Engineer: The target is the mitochondrial glycine cleavage system H protein: MALRMWASSAANALGVSCAPKSHLLPALSLSRCFSTVLDGLKYASSHEWVKHGGSVATIGITDHAQGHLGDVVFAELPEGGAVSAGKPFASVESVKATSDVNSPISGEIVEVNTKLSDSPGLLNSSPYEEGWMVKVKPSNPAELESLMGSKEYTKFCEEEDAH

The starting binder is a nanobody: EVQLVESGGGLVKPGGSLRLSCAASGFTFSNYDMAWFRQAPGKEREFVSAISSFGSTDYADSVKGRFTISRDNAKNSLYLQMNSLRAEDTAVYYCAAGTRFLGNLDYDYWGQGTLVTVSS

Predicted complex (target, then binder):
Amino acid sequence: MALRMWASSAANALGVSCAPKSHLLPALSLSRCFSTVLDGLKYASSHEWVKHGGSVATIGITDHAQGHLGDVVFAELPEGGAVSAGKPFASVESVKATSDVNSPISGEIVEVNTKLSDSPGLLNSSPYEEGWMVKVKPSNPAELESLMGSKEYTKFCEEEDAH
Amino acid sequence: EVQLVESGGGLVKPGGSLRLSCAASGFTFSNYDMAWFRQAPGKEREFVSAISSFGSTDYADSVKGRFTISRDNAKNSLYLQMNSLRAEDTAVYYCAAGTRFLGNLDYDYWGQGTLVTVSS
């Protein structure tokens, strides 16, 4: 069975829903589990995303990451301070495990999504919109250039899943 | 298809130096965290040094100041410069590769190792 056939909605797309891993609902038929990757974002190989907007960048975890984690029951976010590329700035706890979340860039935190304290499930249901974690003023904008775009990140996820 | 191939081991006198290399293939090298581990006869495999995909480095206390890890993403290669070698550095040295899932790192791929012997 080829993974490429699953992506093309072939016969291997038997109707079982994988909604916890994707915002795209397969039809009532045989389901395929897949994650959404948005154009216009930058991605780290540890599965964090960055949305760069002017002088401020927004950071969260990808749809791929939230799907793999399972239901998030707790998120511990910083109150402020600095983040460093590749270093933890937060942690999330799901029904399966606890994981640190690493910053894809270095900078100063300018905003924290305090809704995640009461509603950590936003990381699952809305990873790219309501589930953002922190907003950062980048201290080294060149770091954004070394992150993956959507095409490279999709390929990386395929490589990772194939092994 | 994933391969990690170590080289550069050998016999060296105490106080000497060696440079280990690890050639990687079968994955996008720049996206992986890389590490060196070692195993002396009769002992458990132990951590030596790591370098993340971001370039951040870490060292076991026993090798700090003597060993330097580096990577060359253009050559898909990992290196370990070992200076001021001691008899207790005698071991098989293994190259390892893994990806992070958020803060969780597992080394999924291992080389076969290269023997370093430090002896008079």
């Amino acid at each position: 069975m080829a993974l490429r056939m699953w992506a093309s909605s072939a016969a291997n797309a038997l109707g079982v829903s994988c909604a916890p891993k994707s915002h795209l609902l397969p039809a009532l038929s045989l389901s395929r589990c897949f994650s959404t990757v948005l154009d216009g974002l930058k991605y780290a190989s540890s599965h964090e995303w960055v949305k760069h907007g002017g002088s401020v960048a927004t950071i969260g975890i990808t749809d791929h990451a939230q799907g793999h984690l399972g239901d998030v029951v707790f998120a511990e976010l910083p109150e402020g301070g600095a983040v460093s590329a590749g270093k933890p700035f937060a942690s999330v706890e799901s029904v399966k495990a606890t994981s640190d979340v690493n910053s894809p860039i270095s900078g100063e935190i300018v905003e924290v999504n305090t809704k995640l304290s009461d509603s950590p499930g936003l990381l699952n249901s809305s990873p790219y919109e309501e589930g953002w974690m922190v907003k950062v003023k980048p201290s080294n904008p060149a770091e954004l250039e070394s992150l993956m775009g959507s095409k490279e990140y999709t390929k990386f996820c395929e490589e990772e899943d194939a092994h | 298809e994933v391969q990690l191939v170590e080289s550069g081991g050998g016999l060296v006198k105490p106080g000497g130096s060696l440079r280990l290399s690890c050639a990687a293939s079968g994955f996008t090298f720049s996206n992986y965290d890389m590490a060196w581990f070692r195993q002396a006869p009769g002992k458990e495999r132990e951590f030596v040094s790591a370098i993340s995909s971001f370039g951040s480095t870490d060292y076991a206390d026993s090798v700090k100041g003597r060993f330097t890890i580096s990577r060359d993403n253009a050559k898909n290669s990992l290196y370990l410069q070992m200076n001021s070698l001691r008899a207790e550095d005698t071991a098989v040295y293994y190259c390892a590769a893994g990806t992070r899932f958020l803060g969780n790192l597992d080394y999924d791929y291992w080389g076969q190792g290269t023997l370093v012997t430090v002896s008079s």

Where does it sit?

Analyst: The structures and binding outcomes here are predictions, with no measurements behind them. Numbering runs sequentially along each chain, without an antibody scheme. The binder's CDR1 lies by target Ser45, Met148 and the helix carrying Phe156 and Glu159. CDR2 covers the target loop from Ala85 to Lys87. CDR3 rests against target His47, Ala65, His68 and Leu69, and pairs its backbone with target Ser46 and Asp100.

Engineer: How does the binder fare with Phe54→Gly in CDR2 and Phe101→Gln in CDR3?

Analyst: It scores far below the start, with no reliable placement on the target. Binder Phe54 originally lies against target Ala85, Gly86 and Pro104, and binder Phe101 against target His47, Ala65, His68 and Leu69. Stripping nonpolar surface from both patches probably costs too much, though neither mutation can be blamed alone.

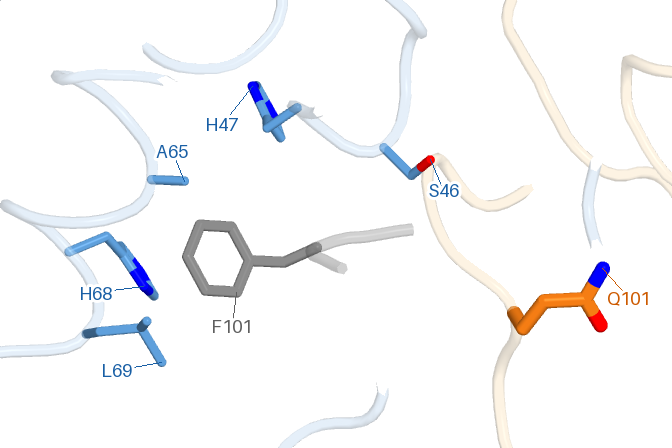
Phe101→Gln is overlaid on the earlier pose, with the old side chain gray, the new one orange, and target residues including His47, Ala65 and His68 blue. Throughout, dashed lines are the polar contacts of just the one model drawn; a bond that most other predictions lack is treated as absent in the text.

Engineer: What about Phe27→Ser and Thr28→Ile in CDR1?

Analyst: Computed binding goes down. Both original residues only graze target Glu159. Binder Ser27 gains a hydrogen bond to it, while Ile28 makes no lasting contact, so the contacts don't explain the decline. Phe27 often supports the CDR1 fold in nanobodies, which may matter here.

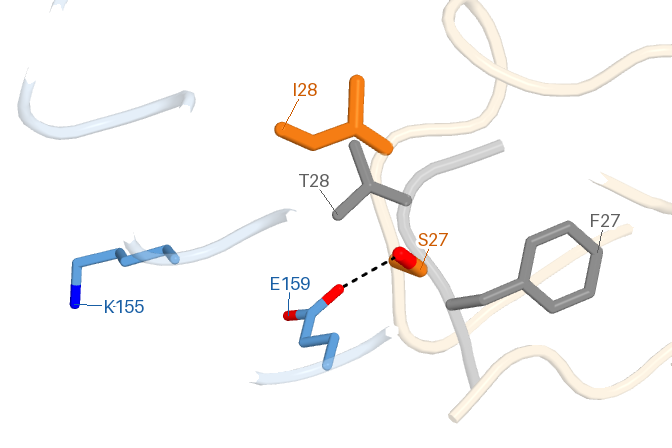
Phe27→Ser and Thr28→Ile are shown beside target Lys155 and Glu159.

Engineer: And Asn31→Leu in CDR1 with Arg100→Gly in CDR3?

Analyst: That variant comes out far behind in the prediction, and its position is uncertain. In the start, binder Asn31 fits against target Ser45, Met148 and Phe156, and binder Arg100 leans on target Ser46. Leucine may suit that partly polar spot poorly, or glycine may loosen CDR3.

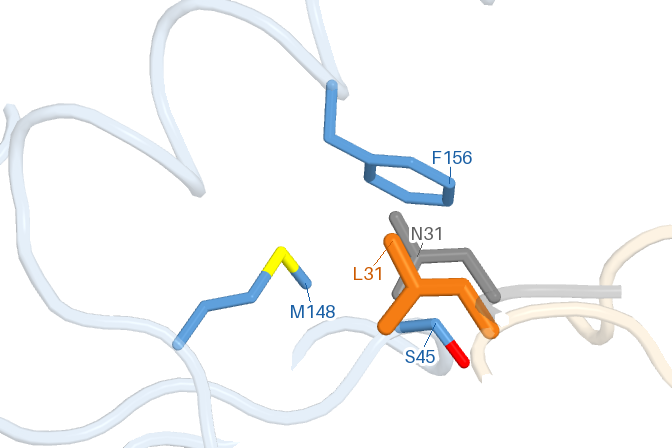
Asn31→Leu is shown with target Ser45, Met148 and Phe156.

Engineer: What does Leu102→Phe in CDR3 do alone?

Analyst: It is predicted to diminish binding sharply, leaving no dependable pose. Binder Leu102 nestles among target His47, Ile61, Leu69 and Ser99, while its backbone hydrogen-bonds to target Ser46 and Asn102. Phenylalanine is also hydrophobic, so shape is the likely problem: a broad, rigid ring could push that backbone away from its partners.

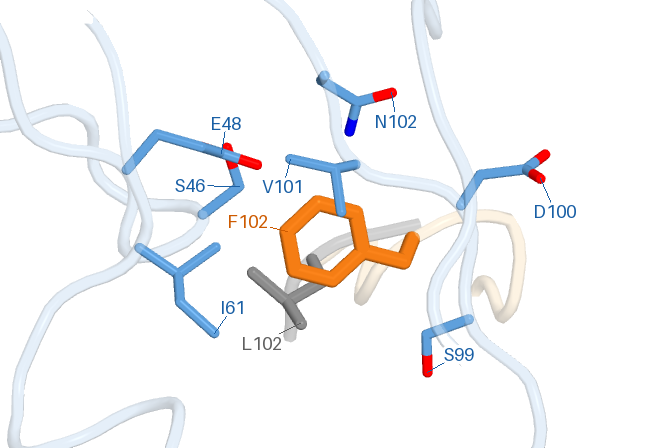
Leu102→Phe is overlaid on the earlier pose near target Ser46, Ile61, Ser99 and Asn102.

Engineer: What happens with Phe54→Ile in CDR2?

Analyst: It scores below the start. Where the ring covers target Ala85, Gly86 and Pro104, isoleucine merely brushes the first two. Binder Asn31 also loses its hold on target Ser45, and binder Ser56 its hydrogen bond to target Lys87. A flat ring seems to seat this region better than a branched side chain.

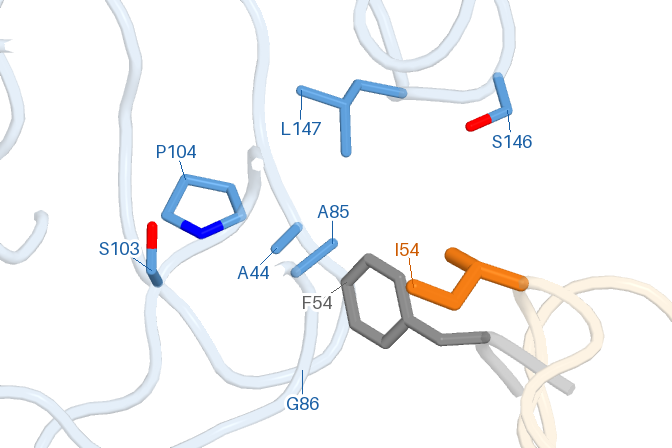
Phe54→Ile is shown against target Ala85, Gly86 and Pro104.

Engineer: How about Thr28→Ser and Ser30→Arg in CDR1?

Analyst: Computed binding goes up, and this variant becomes the working design. Binder Ser28 hydrogen-bonds to target Glu159 through both backbone and side chain, where threonine hardly reaches it. Binder Ser30 has no stable partner, but Arg30 forms a salt bridge with target Glu152 and a hydrogen bond to the backbone of target Ser146. Binder Tyr32 also bonds to target Glu159 and binder Phe54 reaches target Leu147, although binder Leu102 leaves target Ile61. Donors and positive charge plausibly suit this acidic helix, but the credit belongs to the pair.

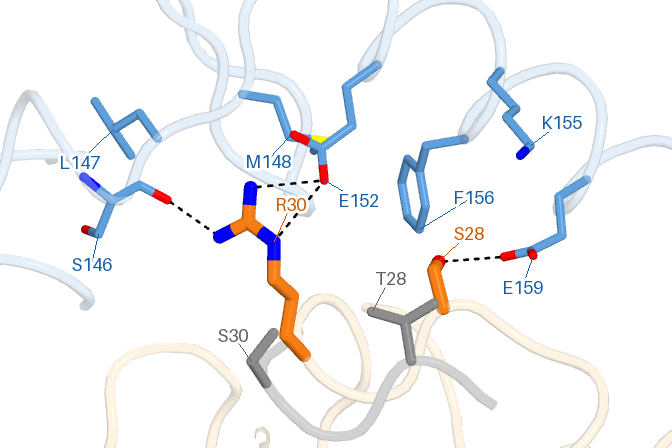
Thr28→Ser and Ser30→Arg are shown with target Ser146, Glu152 and Glu159.

Engineer: What comes of Asn31→Val in CDR1 with Thr99→Ser in CDR3?

Analyst: The pair is computed to be unfavorable against the working design. Binder Val31 keeps the contacts with target Ser45, Met148 and Phe156, and binder Ser99 those with target Phe156 and Glu160. Elsewhere, binder Ser53 loses a hydrogen bond to target Ser45, while binder Asp108 gains one to target His163. That exchange offers no clear explanation.

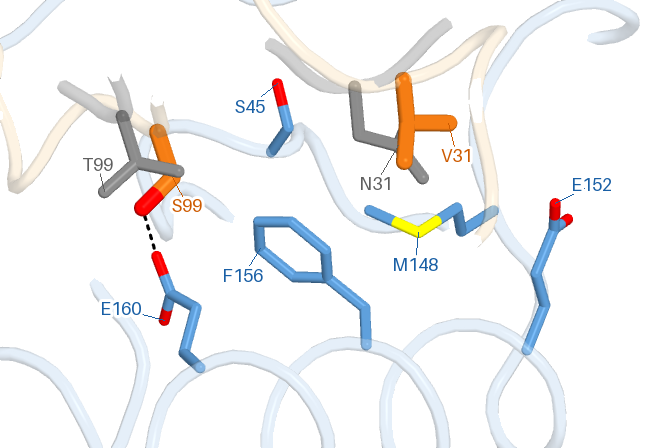
Asn31→Val and Thr99→Ser are shown near target Ser45, Met148, Phe156 and Glu160.

Engineer: And Phe54→Tyr in CDR2?

Analyst: It scores about level, so the working design keeps phenylalanine. Tyrosine still covers target Ala85, Gly86 and Pro104, though no longer Leu147. That fits the idea that the aromatic ring is what counts here.

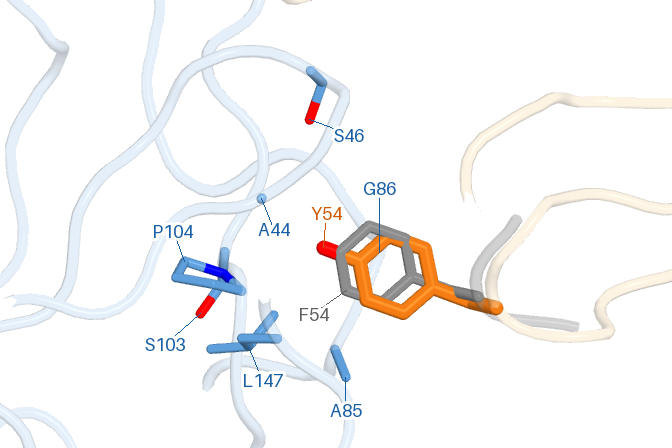
Phe54→Tyr is shown with target Ala85, Gly86, Pro104 and Leu147.

Engineer: What about Phe27→Gly in CDR1 with Arg100→Glu in CDR3?

Analyst: Computed binding drops steeply, and no convincing complex emerges. Beforehand, binder Phe27 only skims target Glu159, and binder Arg100 rests on target Ser46. Glycine could destabilize CDR1, and glutamate could be unwelcome on an acidic target. Both positions also change in earlier variants that fall behind, but never alone.

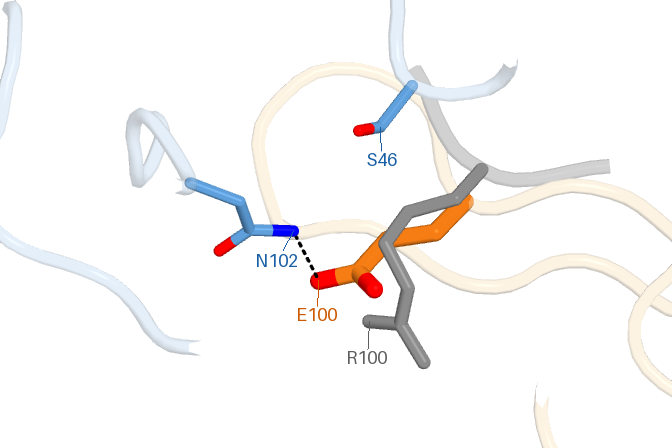
Arg100→Glu is shown beside target Ser46 and Asn102.

Engineer: How do Ser56→Glu in CDR2 and Asp108→Gly in CDR3 fare?

Analyst: They come out behind in the prediction. Binder Ser56 hydrogen-bonds to target Lys87, whereas glutamate just lies against it, without the salt bridge the charges might suggest. Binder Gly108 gains a backbone hydrogen bond to target His163 where aspartate has no regular contact, and binder Asn31 loses its packing against target Ser45. Either mutation could be responsible.

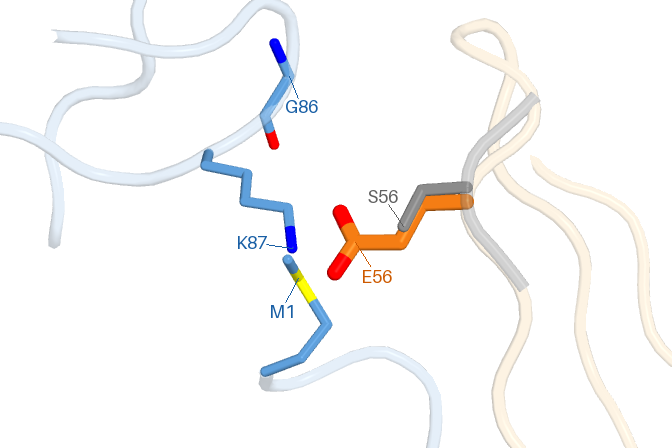
Ser56→Glu is shown near target Gly86 and Lys87.

Engineer: And Thr99→His with Gly103→Phe, both in CDR3?

Analyst: This variant scores far below the working design and cannot be placed with confidence. Binder Thr99 normally sits against target Phe156 and hydrogen-bonds to target Glu160, while binder Gly103 pairs backbone to backbone with target Asp100 on a strand. Such close approaches probably leave little room for a ring at one or both positions.

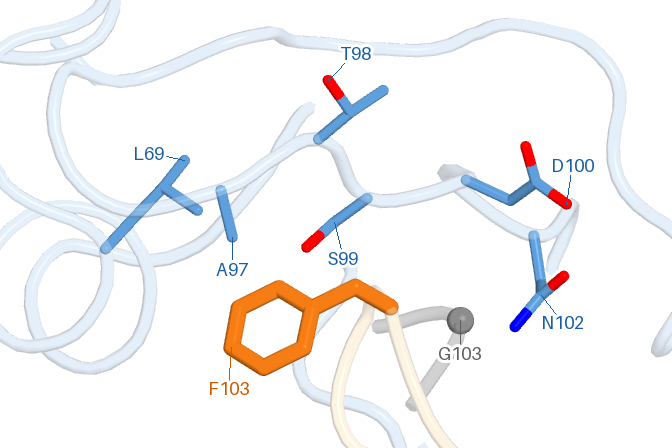
Gly103→Phe is overlaid on the earlier pose near target Leu69, Ser99 and Asp100.

Engineer: What about the reversal Ser28→Thr in CDR1, together with Leu102→Phe in CDR3?

Analyst: The combination is computed to be strongly unfavorable, with no trustworthy pose. It alters both the serine that bonds to target Glu159 and the leucine lodged against target His47, Leu69 and Ser99. Since Leu102→Phe alone has a similar effect on the start, it is the likelier cause.

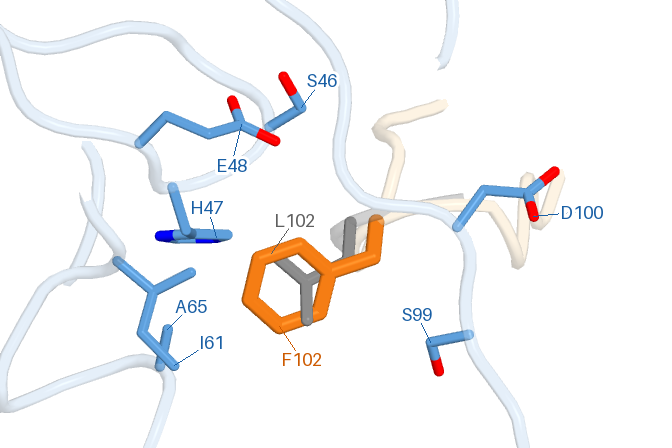
Leu102→Phe is shown among target Ser46, His47, Ile61 and Ser99.

Engineer: What do Ser53→Val and Phe54→Tyr do together in CDR2?

Analyst: They are predicted to boost binding, and both enter the working design. Binder Val53 gives up serine's hydrogen bond to target Ser45 and scarcely meets it, and binder Asn31 loses packing there too. Binder Tyr54 covers target Ala85, Gly86 and Pro104 but not Leu147. Tyrosine alone is neutral, which points to valine, by itself or in concert with it. The contacts don't explain the gain; a β-branched residue might steady the loop.

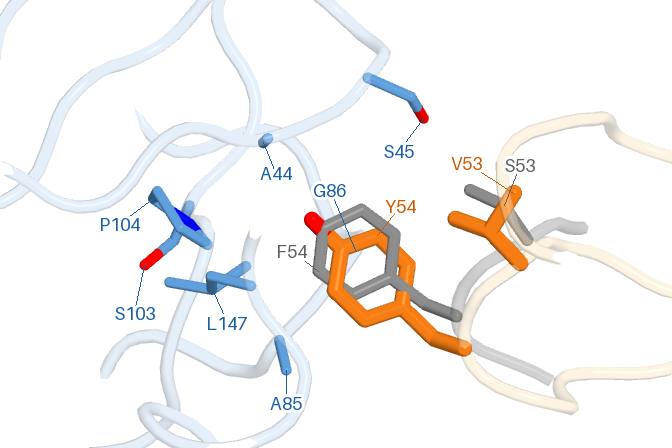
Ser53→Val and Phe54→Tyr are shown with target Ser45, Ala85, Gly86 and Pro104.

Engineer: How does Phe101→Val in CDR3 compare?

Analyst: Computed binding is essentially unchanged, so the mutation is not kept. Valine retains target His47, Ala65 and His68 but loses Leu69. Binder Leu102 trades target His47 for Glu48, Ile61 and Ala65, and binder Tyr54 slips off target Pro104. The ring at binder position 101 appears dispensable, perhaps because the neighboring leucine resettles to compensate.

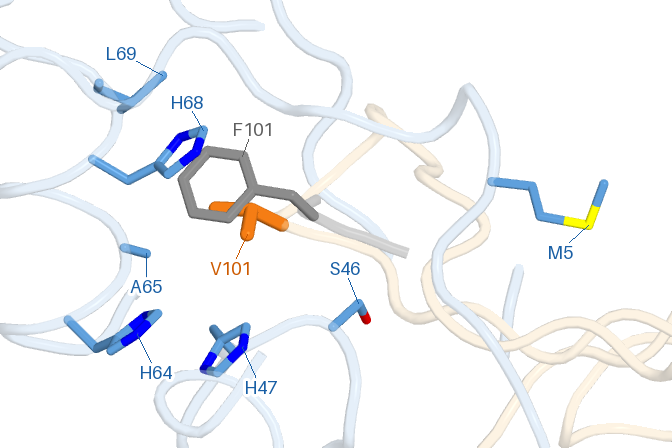
Phe101→Val is shown against target His47, Ala65, His68 and Leu69.

Engineer: And Phe101→Leu?

Analyst: It comes out ahead in the prediction and is carried forward. Leucine keeps target Ala65 and His68, releases His47 and Leu69, and adds a backbone hydrogen bond to target Ser99. Binder Leu102 again picks up target Glu48, Ile61 and Ala65, this time leaving His47 and Ser99. Valine produces a similar shift without a gain, so leucine's advantage may lie in a fit that permits the new backbone bond.

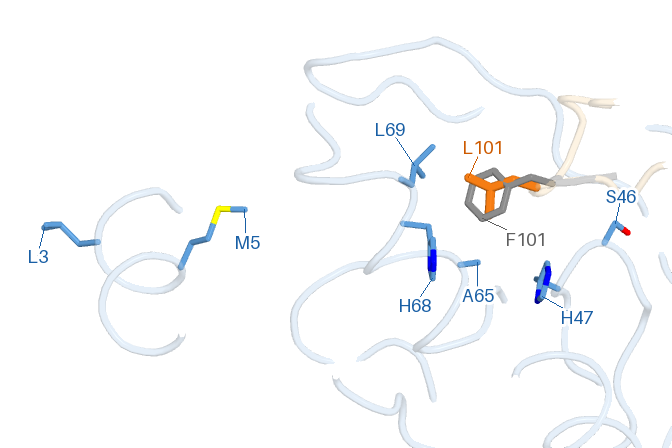
Phe101→Leu is shown against target His47, Ala65, His68 and Leu69.

Engineer: What does Asn31→Ser in CDR1 do?

Analyst: It scores below the working design, so asparagine stays. Binder Asn31 by now hydrogen-bonds to target Glu152 as well as touching target Met148 and Phe156. Serine keeps the backbone bond to target Ser45 and the Phe156 contact, but loses Met148 and Glu152. Binder Tyr32 also parts from target Glu159. Serine is polar but probably too short to span this spot.

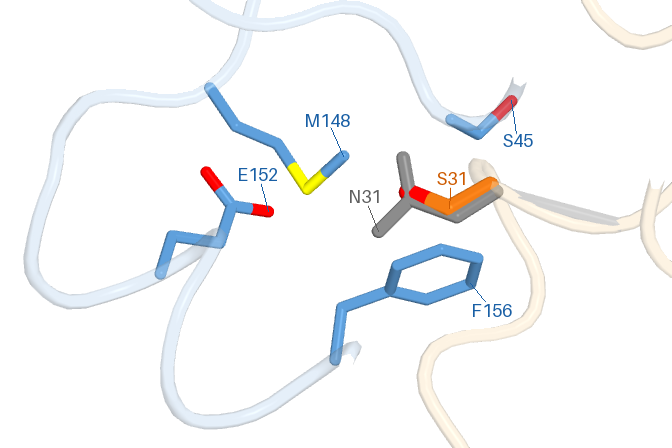
Asn31→Ser is shown with target Ser45, Met148, Glu152 and Phe156.

Engineer: Which design is best overall?

Analyst: The one carrying Thr28→Ser, Ser30→Arg, Ser53→Val, Phe54→Tyr and Phe101→Leu. It scores far above the start, with a confidently predicted interface. Its sequence is: EVQLVESGGGLVKPGGSLRLSCAASGFSFRNYDMAWFRQAPGKEREFVSAISVYGSTDYADSVKGRFTISRDNAKNSLYLQMNSLRAEDTAVYYCAAGTRLLGNLDYDYWGQGTLVTVSS

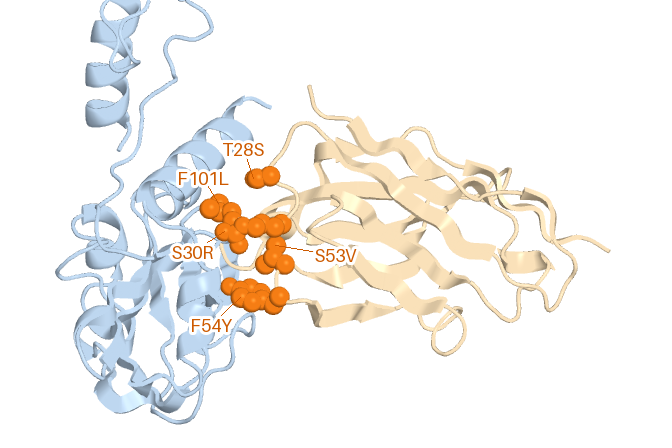
The whole final complex shows the target in pale blue and the binder in pale orange, with side chains that differ from the start as orange spheres.

Engineer: What does this target want from a binder?

Analyst: In CDR1, the predictions favor hydrogen-bond donors and a positive charge facing the acidic helix: binder Ser28 and Tyr32 toward target Glu159, and binder Arg30 and Asn31 toward target Glu152. In CDR2, they favor an aromatic residue at 54 over target Ala85 and Gly86, best as tyrosine with valine at 53. In CDR3, they favor leucines at 101 and 102 around target Ala65, flanked by compact binder Thr99 and Gly103, with the backbone free to bond to target Ser46, Ser99, Asp100 and Asn102.

On the binder, they argue against phenylalanine at 102, isoleucine at 54 and serine at 31. More tentatively, since these mutations come only in pairs, they discourage added bulk at 99 and 103, glutamate at 56, a polar residue at 101, and replacing Phe27 or Arg100.